# A helical minibinder against a STAS/SEC14 domain-containing protein

The target, a STAS/SEC14 domain-containing protein from Catalimonadaceae: MEYFKNEFAMINYLDDVKTVELVWKQTTNSQKYREIFAKGVEALEKYQISNWLSDTTDQGLVSPEDRKWLESHMIPTAVQKGLRNIAVLVSKDVFKKYYVDSVRKHVEKSHLCMQYFDKREDAIQWLNEINNARLAQSA

The starting binder, 68 residues long: SEEQFRQVREMQENFARGKQRNLDLNQRLYDAGEITEAEYQAHLADINQTERIFEADVVAEEARIRAQ

In silico complex, binder last:
Amino acid sequence: MEYFKNEFAMINYLDDVKTVELVWKQTTNSQKYREIFAKGVEALEKYQISNWLSDTTDQGLVSPEDRKWLESHMIPTAVQKGLRNIAVLVSKDVFKKYYVDSVRKHVEKSHLCMQYFDKREDAIQWLNEINNARLAQSA
Amino acid sequence: SEEQFRQVREMQENFARGKQRNLDLNQRLYDAGEITEAEYQAHLADINQTERIFEADVVAEEARIRAQ
Repeated sequence: MEYFKNEFAMINYLDDVKTVELVWKQTTNSQKYREIFAKGVEALEKYQISNWLSDTTDQGLVSPEDRKWLESHMIPTAVQKGLRNIAVLVSKDVFKKYYVDSVRKHVEKSHLCMQYFDKREDAIQWLNEINNARLAQSA
Repeated sequence: SEEQFRQVREMQENFARGKQRNLDLNQRLYDAGEITEAEYQAHLADINQTERIFEADVVAEEARIRAQ
């Protein structure tokens, strides 16, 4: 289900895996970058879910200031709103894999799980496994 | 083995192509007025740091292959 779309990104709600999906289409400026993440957090709150899938295969360059904002403000805000699990879809482009890793830090002290994939199917399977494990423990 | 070294060379070539695409993108954004000079220089520094990290991994992998 499409939640939000513009020329820079698309946000979908994937009900079958209880996940907010953010699909980046191109490079954006700081204002648009931050607005798009705010829309994603809106969707997390609306659907009361803890899973996120970022598709960065077509994402452009991200400024150091926006990366710092993401790490120090956006991610903690999203965790406070219920975010627990992030799947990141990256291209097979070796430069892009290293670039994404070098500009995104793993959050060490959070209750947040983050994992990288090069195929969307594998990311969806991982999110399903998380959801199924949660159900098995509550049974 | 010879296959393992070939795979490293293929990865280096892939990295180089991706690096060049991002250098070109950064230049196009700057020339179009879509980013500031400070952002342009920061992106260049990020690209160079990315390469340093990649090259260190290549060195480590080559050493691992030789130790087998």

The target site combined loop residues, including Thr27, Leu61 and Asp93, with helical ones, including Pro64, Arg67, Val94, Phe95, Tyr98 and Tyr99. Two binder helices lay against this largely nonpolar surface, with salt bridges from binder Arg21 to target Asp93 and from binder Asp46 to target Arg67.

All structures and binding effects here were model predictions, and experiments might show something different. Each design was made by replacing binder residues in the best design so far and was compared with it.

## K19D

K19D made predicted binding far worse. Lys19, in the binder's first helix, had rested against target Phe95, and with aspartate no reliable complex emerged. Lysine can lay its hydrocarbon stem along an aromatic ring while keeping its charge in water. Aspartate probably removed that cover and brought a charge too near the ring.

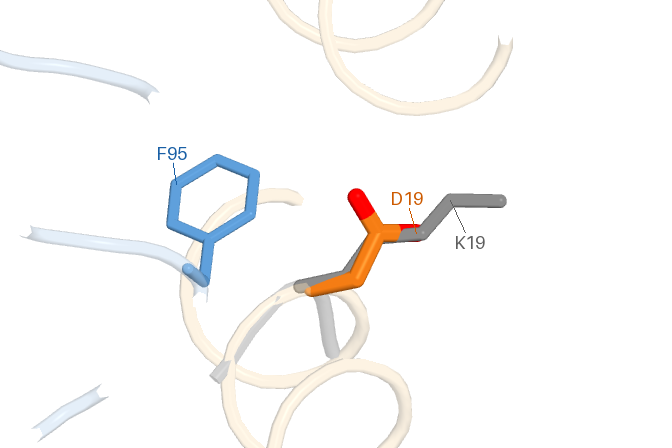
K19D laid onto the earlier pose beside target Phe95, with the old side chain gray, the new one orange and target residues blue. Dashes in these pictures mark polar contacts in a single prediction; some don't hold up in repeat predictions, and the text doesn't count them.

## G18N

The G18N variant was expected to bind far less tightly than the best design so far. Gly18, in the first helix, had only grazed target Asp93 and Phe95, and the variant could not be placed with confidence. Glycine may have mattered for the room it left, since a side chain can hold closely approaching surfaces apart.

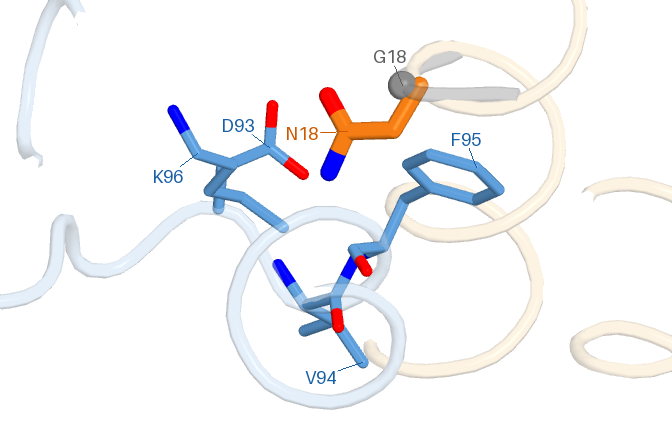
G18N laid onto the earlier pose near target Asp93, Val94, Phe95 and Lys96.

## R21L/D46N/I47N

One would have expected R21L/D46N/I47N to bind far more weakly, and its binding mode was uncertain. The replacements removed the charges that had paired with target Asp93 and Arg67, and put a polar amide where Ile47, in the second helix, had touched target Phe95. Any of these could have contributed. The starting binder remained the best design so far.

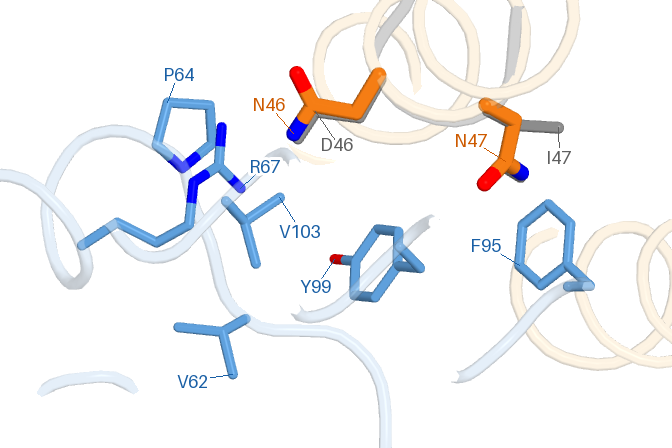
D46N and I47N laid onto the earlier pose near target Arg67, Phe95 and Tyr99.

## N22Y

N22Y improved predicted binding and was carried forward. Asn22, in the first helix, had touched target Leu61 and Phe95. Tyrosine kept those contacts, reached target Gly60, Lys96 and Tyr99, and formed hydrogen bonds to Lys96 and the backbone of Gln59. It seemed suited to this recess because its ring could cover nonpolar surface while its hydroxyl met polar partners.

Elsewhere, binder Asn14 gained a hydrogen bond to the backbone of target Lys92, and binder Leu25 met target Gly60.

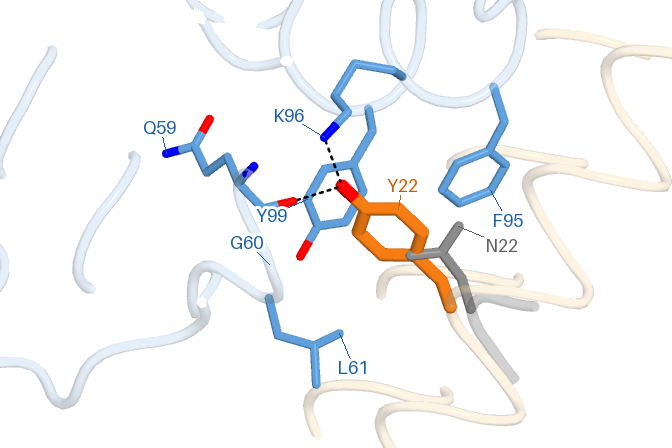
N22Y among target Gln59, Gly60, Leu61, Phe95, Lys96 and Tyr99.

## M11E/L25E/H43Y

The M11E/L25E/H43Y variant was predicted to bind more tightly and became the best design so far. In the first helix, Glu11 lay against target Val94, which methionine had merely brushed. Glu25 gave up leucine's contact with target Gly60 but kept Leu61 and formed a hydrogen bond to Thr27. In the second helix, Tyr43 added target Val62 to histidine's contacts with Leu61 and Ser63.

Both the hydrogen bond and the broader ring were plausible benefits, but no replacement could be credited individually.

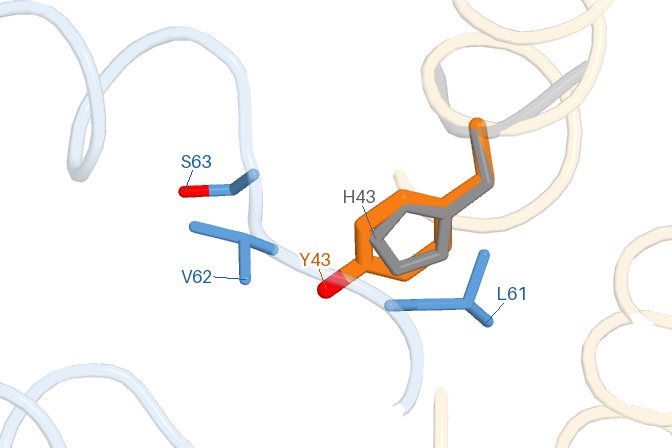
H43Y beside target Leu61, Val62 and Ser63.

## T50I

With T50I, one would have expected weaker binding, and it was not kept. Thr50, in the second helix, had fitted against target Phe95, Tyr98 and Tyr99. Isoleucine lost the contact with Tyr99, and binder Tyr22 lost its contact with target Gly60. Although greasier, the larger side chain apparently disturbed the fit among these rings.

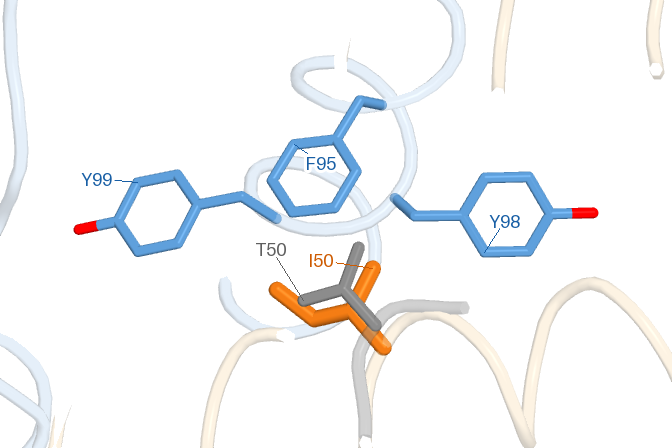
T50I beside target Phe95, Tyr98 and Tyr99.

## I47L

I47L left predicted binding about the same and was not adopted here. Binder Ile47 had touched target Phe95, whereas leucine, which branches farther from the backbone, also reached Leu61 and Tyr99. Either shape appeared to suit this nonpolar patch, and the added contacts brought no clear gain.

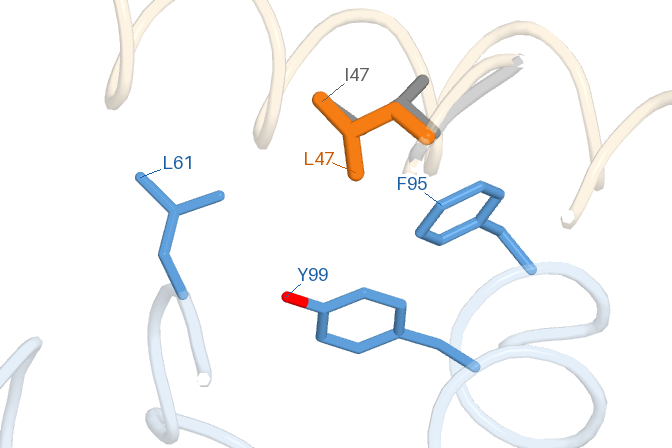
I47L beside target Leu61, Phe95 and Tyr99.

## K19F/Y43S/D46E/I47V

The K19F/Y43S/D46E/I47V variant was expected to bind far less tightly. Binder Phe19 and Val47 still met target Phe95, and Glu46 kept the salt bridge to target Arg67 while reaching Pro64, as did binder Ala42. Ser43, however, only skimmed target Leu61 and Pro64, where tyrosine had covered Leu61, Val62 and Ser63. Uncovering that loop was a plausible cause, though it was not tested alone.

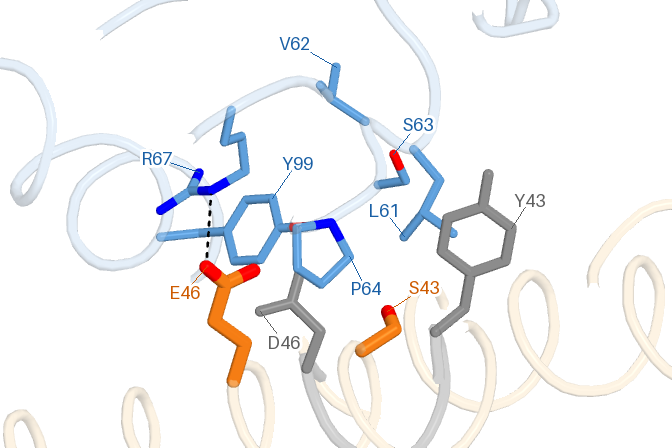
D46E and Y43S near target Leu61, Val62, Ser63, Pro64 and Arg67.

## R21H/Y22E/D46G/F54L

One would have expected R21H/Y22E/D46G/F54L to bind far more weakly, and no dependable pose was found. The binder lost the side chains that had bridged to target Asp93 and Arg67, traded the Tyr22 ring for an acid, and shrank Phe54, which had lain against target Val94 and Tyr98. Glycine might also have loosened the second helix. These effects could not be separated.

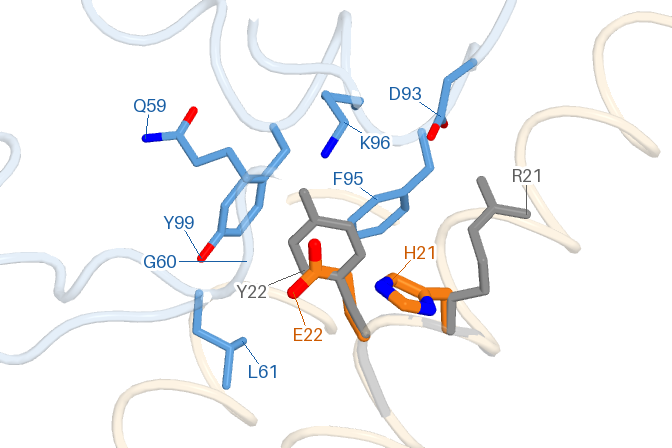
Y22E and R21H laid onto the earlier pose near target Gln59, Leu61, Asp93, Phe95 and Lys96.

## F15L/K19E/Y22A/E25D

F15L/K19E/Y22A/E25D made predicted binding far worse and left the pose unresolved. Along the first helix, it removed the Phe15 ring from target Val94 and Phe95, put an acid beside Phe95, stripped away the Tyr22 ring and hydroxyl, and shortened the side chain that had reached target Thr27. Together, these probably left too little to cover the target's nonpolar surface.

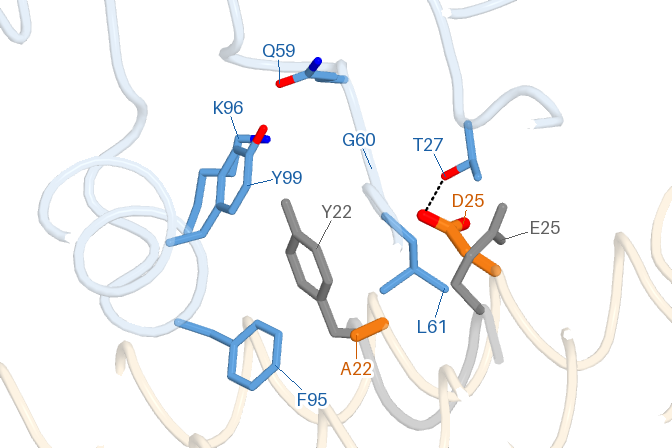
Y22A and E25D near target Thr27, Gln59, Leu61, Phe95 and Lys96.

## D46E

The D46E variant was predicted to bind about as well as the best design so far and was not kept. Glutamate preserved the salt bridge to target Arg67 and added contact with Pro64. The flexible arginine evidently accommodated either length of acid, suggesting that D46E alone had not caused the loss in K19F/Y43S/D46E/I47V.

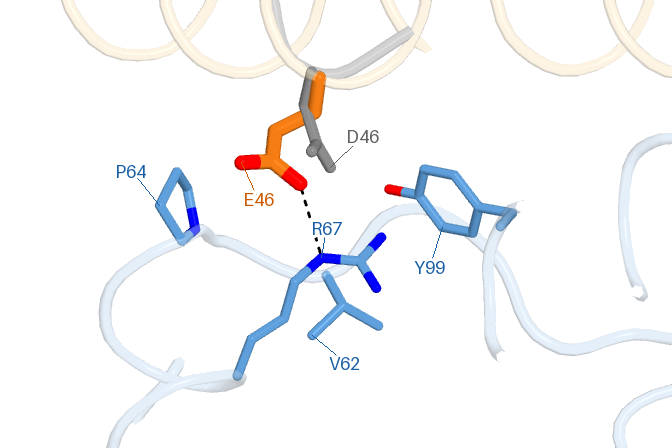
D46E near target Val62, Pro64, Arg67 and Tyr99.

## I53V

One would have expected I53V to bind about as tightly, and the binder kept Ile53. Both side chains, on the second helix, lay against target Tyr98, and in the variant binder Ala42 also touched target Pro64. Isoleucine's extra carbon seemed dispensable.

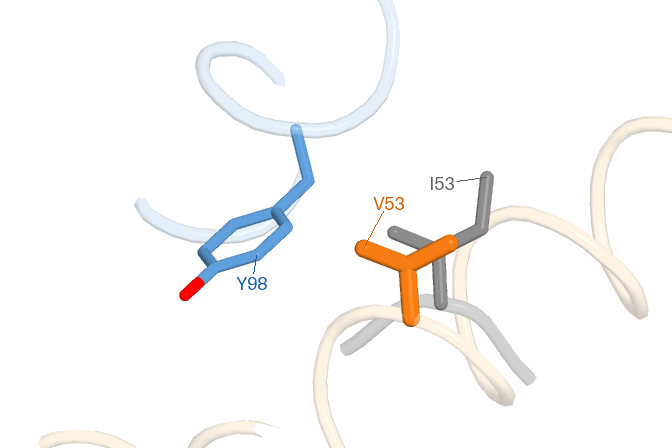
I53V beside target Tyr98.

## K19L/A42E/I47L

K19L/A42E/I47L made little difference to predicted binding and was not carried forward. Binder Leu19 touched target Phe95 as lysine had, Glu42 reached target Pro64 where alanine had no lasting contact, and Leu47 again spanned target Leu61, Phe95 and Tyr99. Tolerance of leucine suggested that position 19 contributed nonpolar surface more than positive charge.

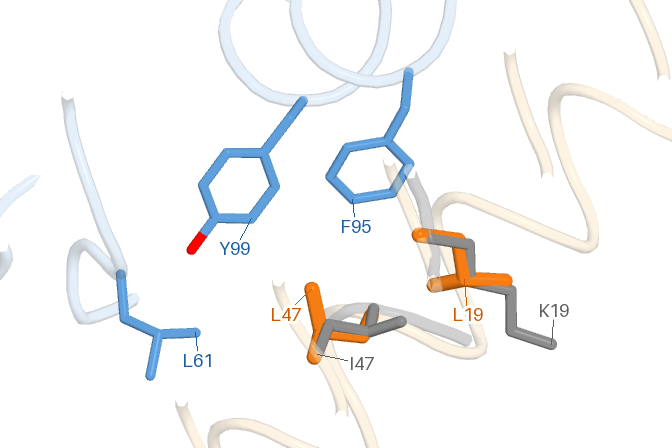
I47L and K19L near target Leu61, Phe95 and Tyr99.

## N14S/Y22M/E25L

The N14S/Y22M/E25L variant was expected to bind far less tightly. Binder Ser14 kept the hydrogen bond to the backbone of target Val94 but lost the one to Lys92. Met22 still touched target Leu61, Phe95 and Tyr99, but not Gly60, and could not reproduce tyrosine's bonds to Gln59 and Lys96. Leu25 regained target Gly60 but lost the bond to Thr27. Much of the nonpolar packing survived, so the missing hydrogen bonds were a likely collective cause.

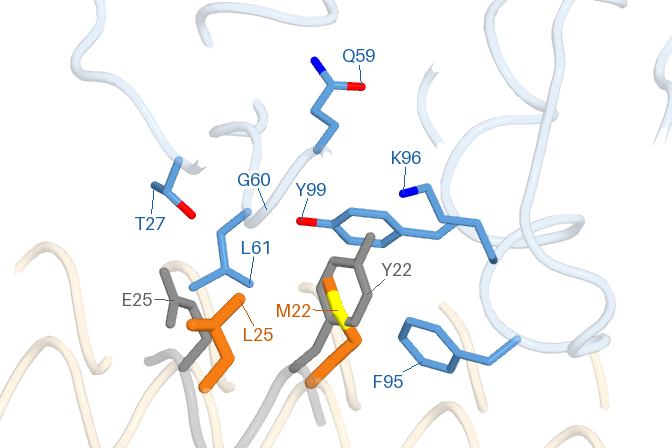
Y22M and E25L near target Thr27, Gln59, Gly60, Leu61 and Lys96.

## Q7R/E39Q/A42E/I47L

One would have expected Q7R/E39Q/A42E/I47L to bind more tightly, and it became the best design so far. Binder Glu42 gained target Pro64, and Leu47 added Leu61 and Tyr99 to its contact with Phe95. Yet those contacts had appeared earlier without benefit, and binder positions 7 and 39 made no lasting target contact before or after. The contacts therefore did not explain the gain.

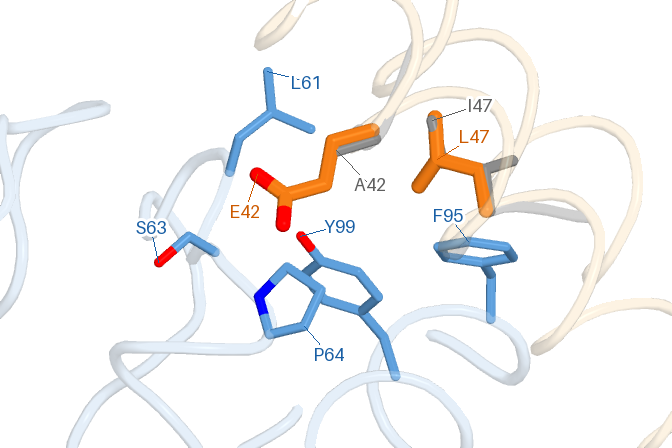
I47L and A42E near target Leu61, Pro64, Phe95 and Tyr99.

## E11K/F15L/Y22A/E25L

E11K/F15L/Y22A/E25L made predicted binding far worse, with no trustworthy pose. Binder Glu11 had only grazed target Val94, but Phe15 had covered Val94, Phe95 and Tyr98. Tyr22 had filled the recess beside target Leu61, and Glu25 had bonded to target Thr27. As before, losing both rings together was a plausible but unisolated cause.

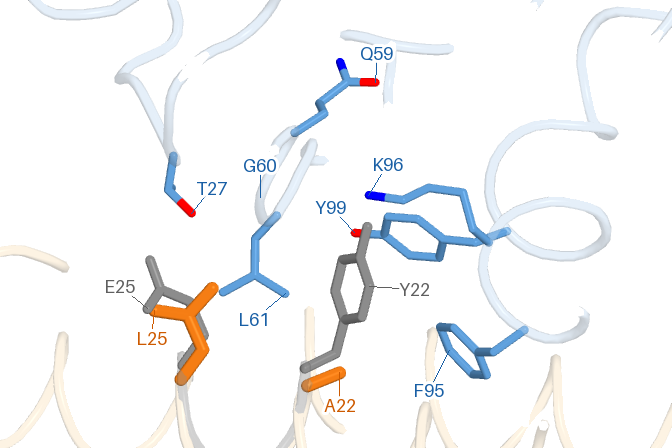
Y22A and E25L laid onto the earlier pose near target Thr27, Gln59, Leu61, Phe95 and Lys96.

## The final design

The best design overall carried Q7R/M11E/N22Y/L25E/E39Q/A42E/H43Y/I47L. It had a confidently modelled interface and was predicted to bind far better than the starting binder.

Its sequence: SEEQFRRVREEQENFARGKQRYLDENQRLYDAGEITEAQYQEYLADLNQTERIFEADVVAEEARIRAQ

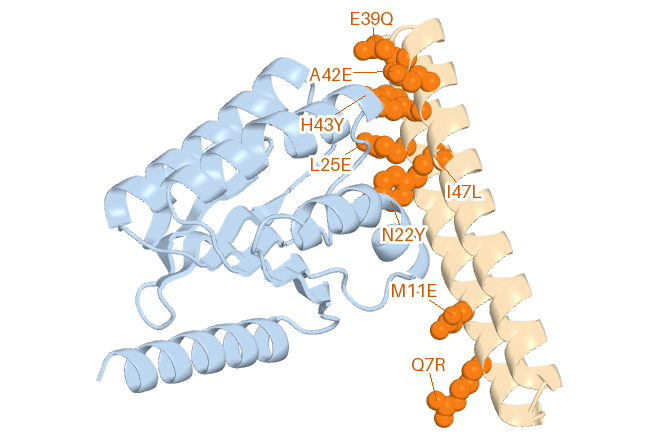
The final complex, with the target pale blue, the binder pale orange and side chains that differ from the start as orange spheres.

## What this target wanted from a binder

The predictions favored close coverage of target Leu61, Val94, Phe95, Tyr98 and Tyr99, bordered by polar contacts. The clearest gain came from tyrosine at binder position 22, which combined ring packing with hydrogen bonds. Near target Phe95, they favored glycine at binder position 18, a side chain with ample nonpolar surface at 19, such as lysine or leucine, and a compact threonine at 50. Isoleucine or leucine served at 47, isoleucine or valine at 53, and either acid at 46, opposite target Arg67.

Evidence from combined replacements also supported, less directly, the binder's rings at Phe15, Tyr43 and Phe54, hydrogen bonding from Asn14 and Glu25, and Arg21 opposite target Asp93. Binder Asp57 bonded to target Tyr98 but was never varied. The predictions argued against an acid at binder position 19, added bulk at 18 or 50, and removing several rings or polar partners at once.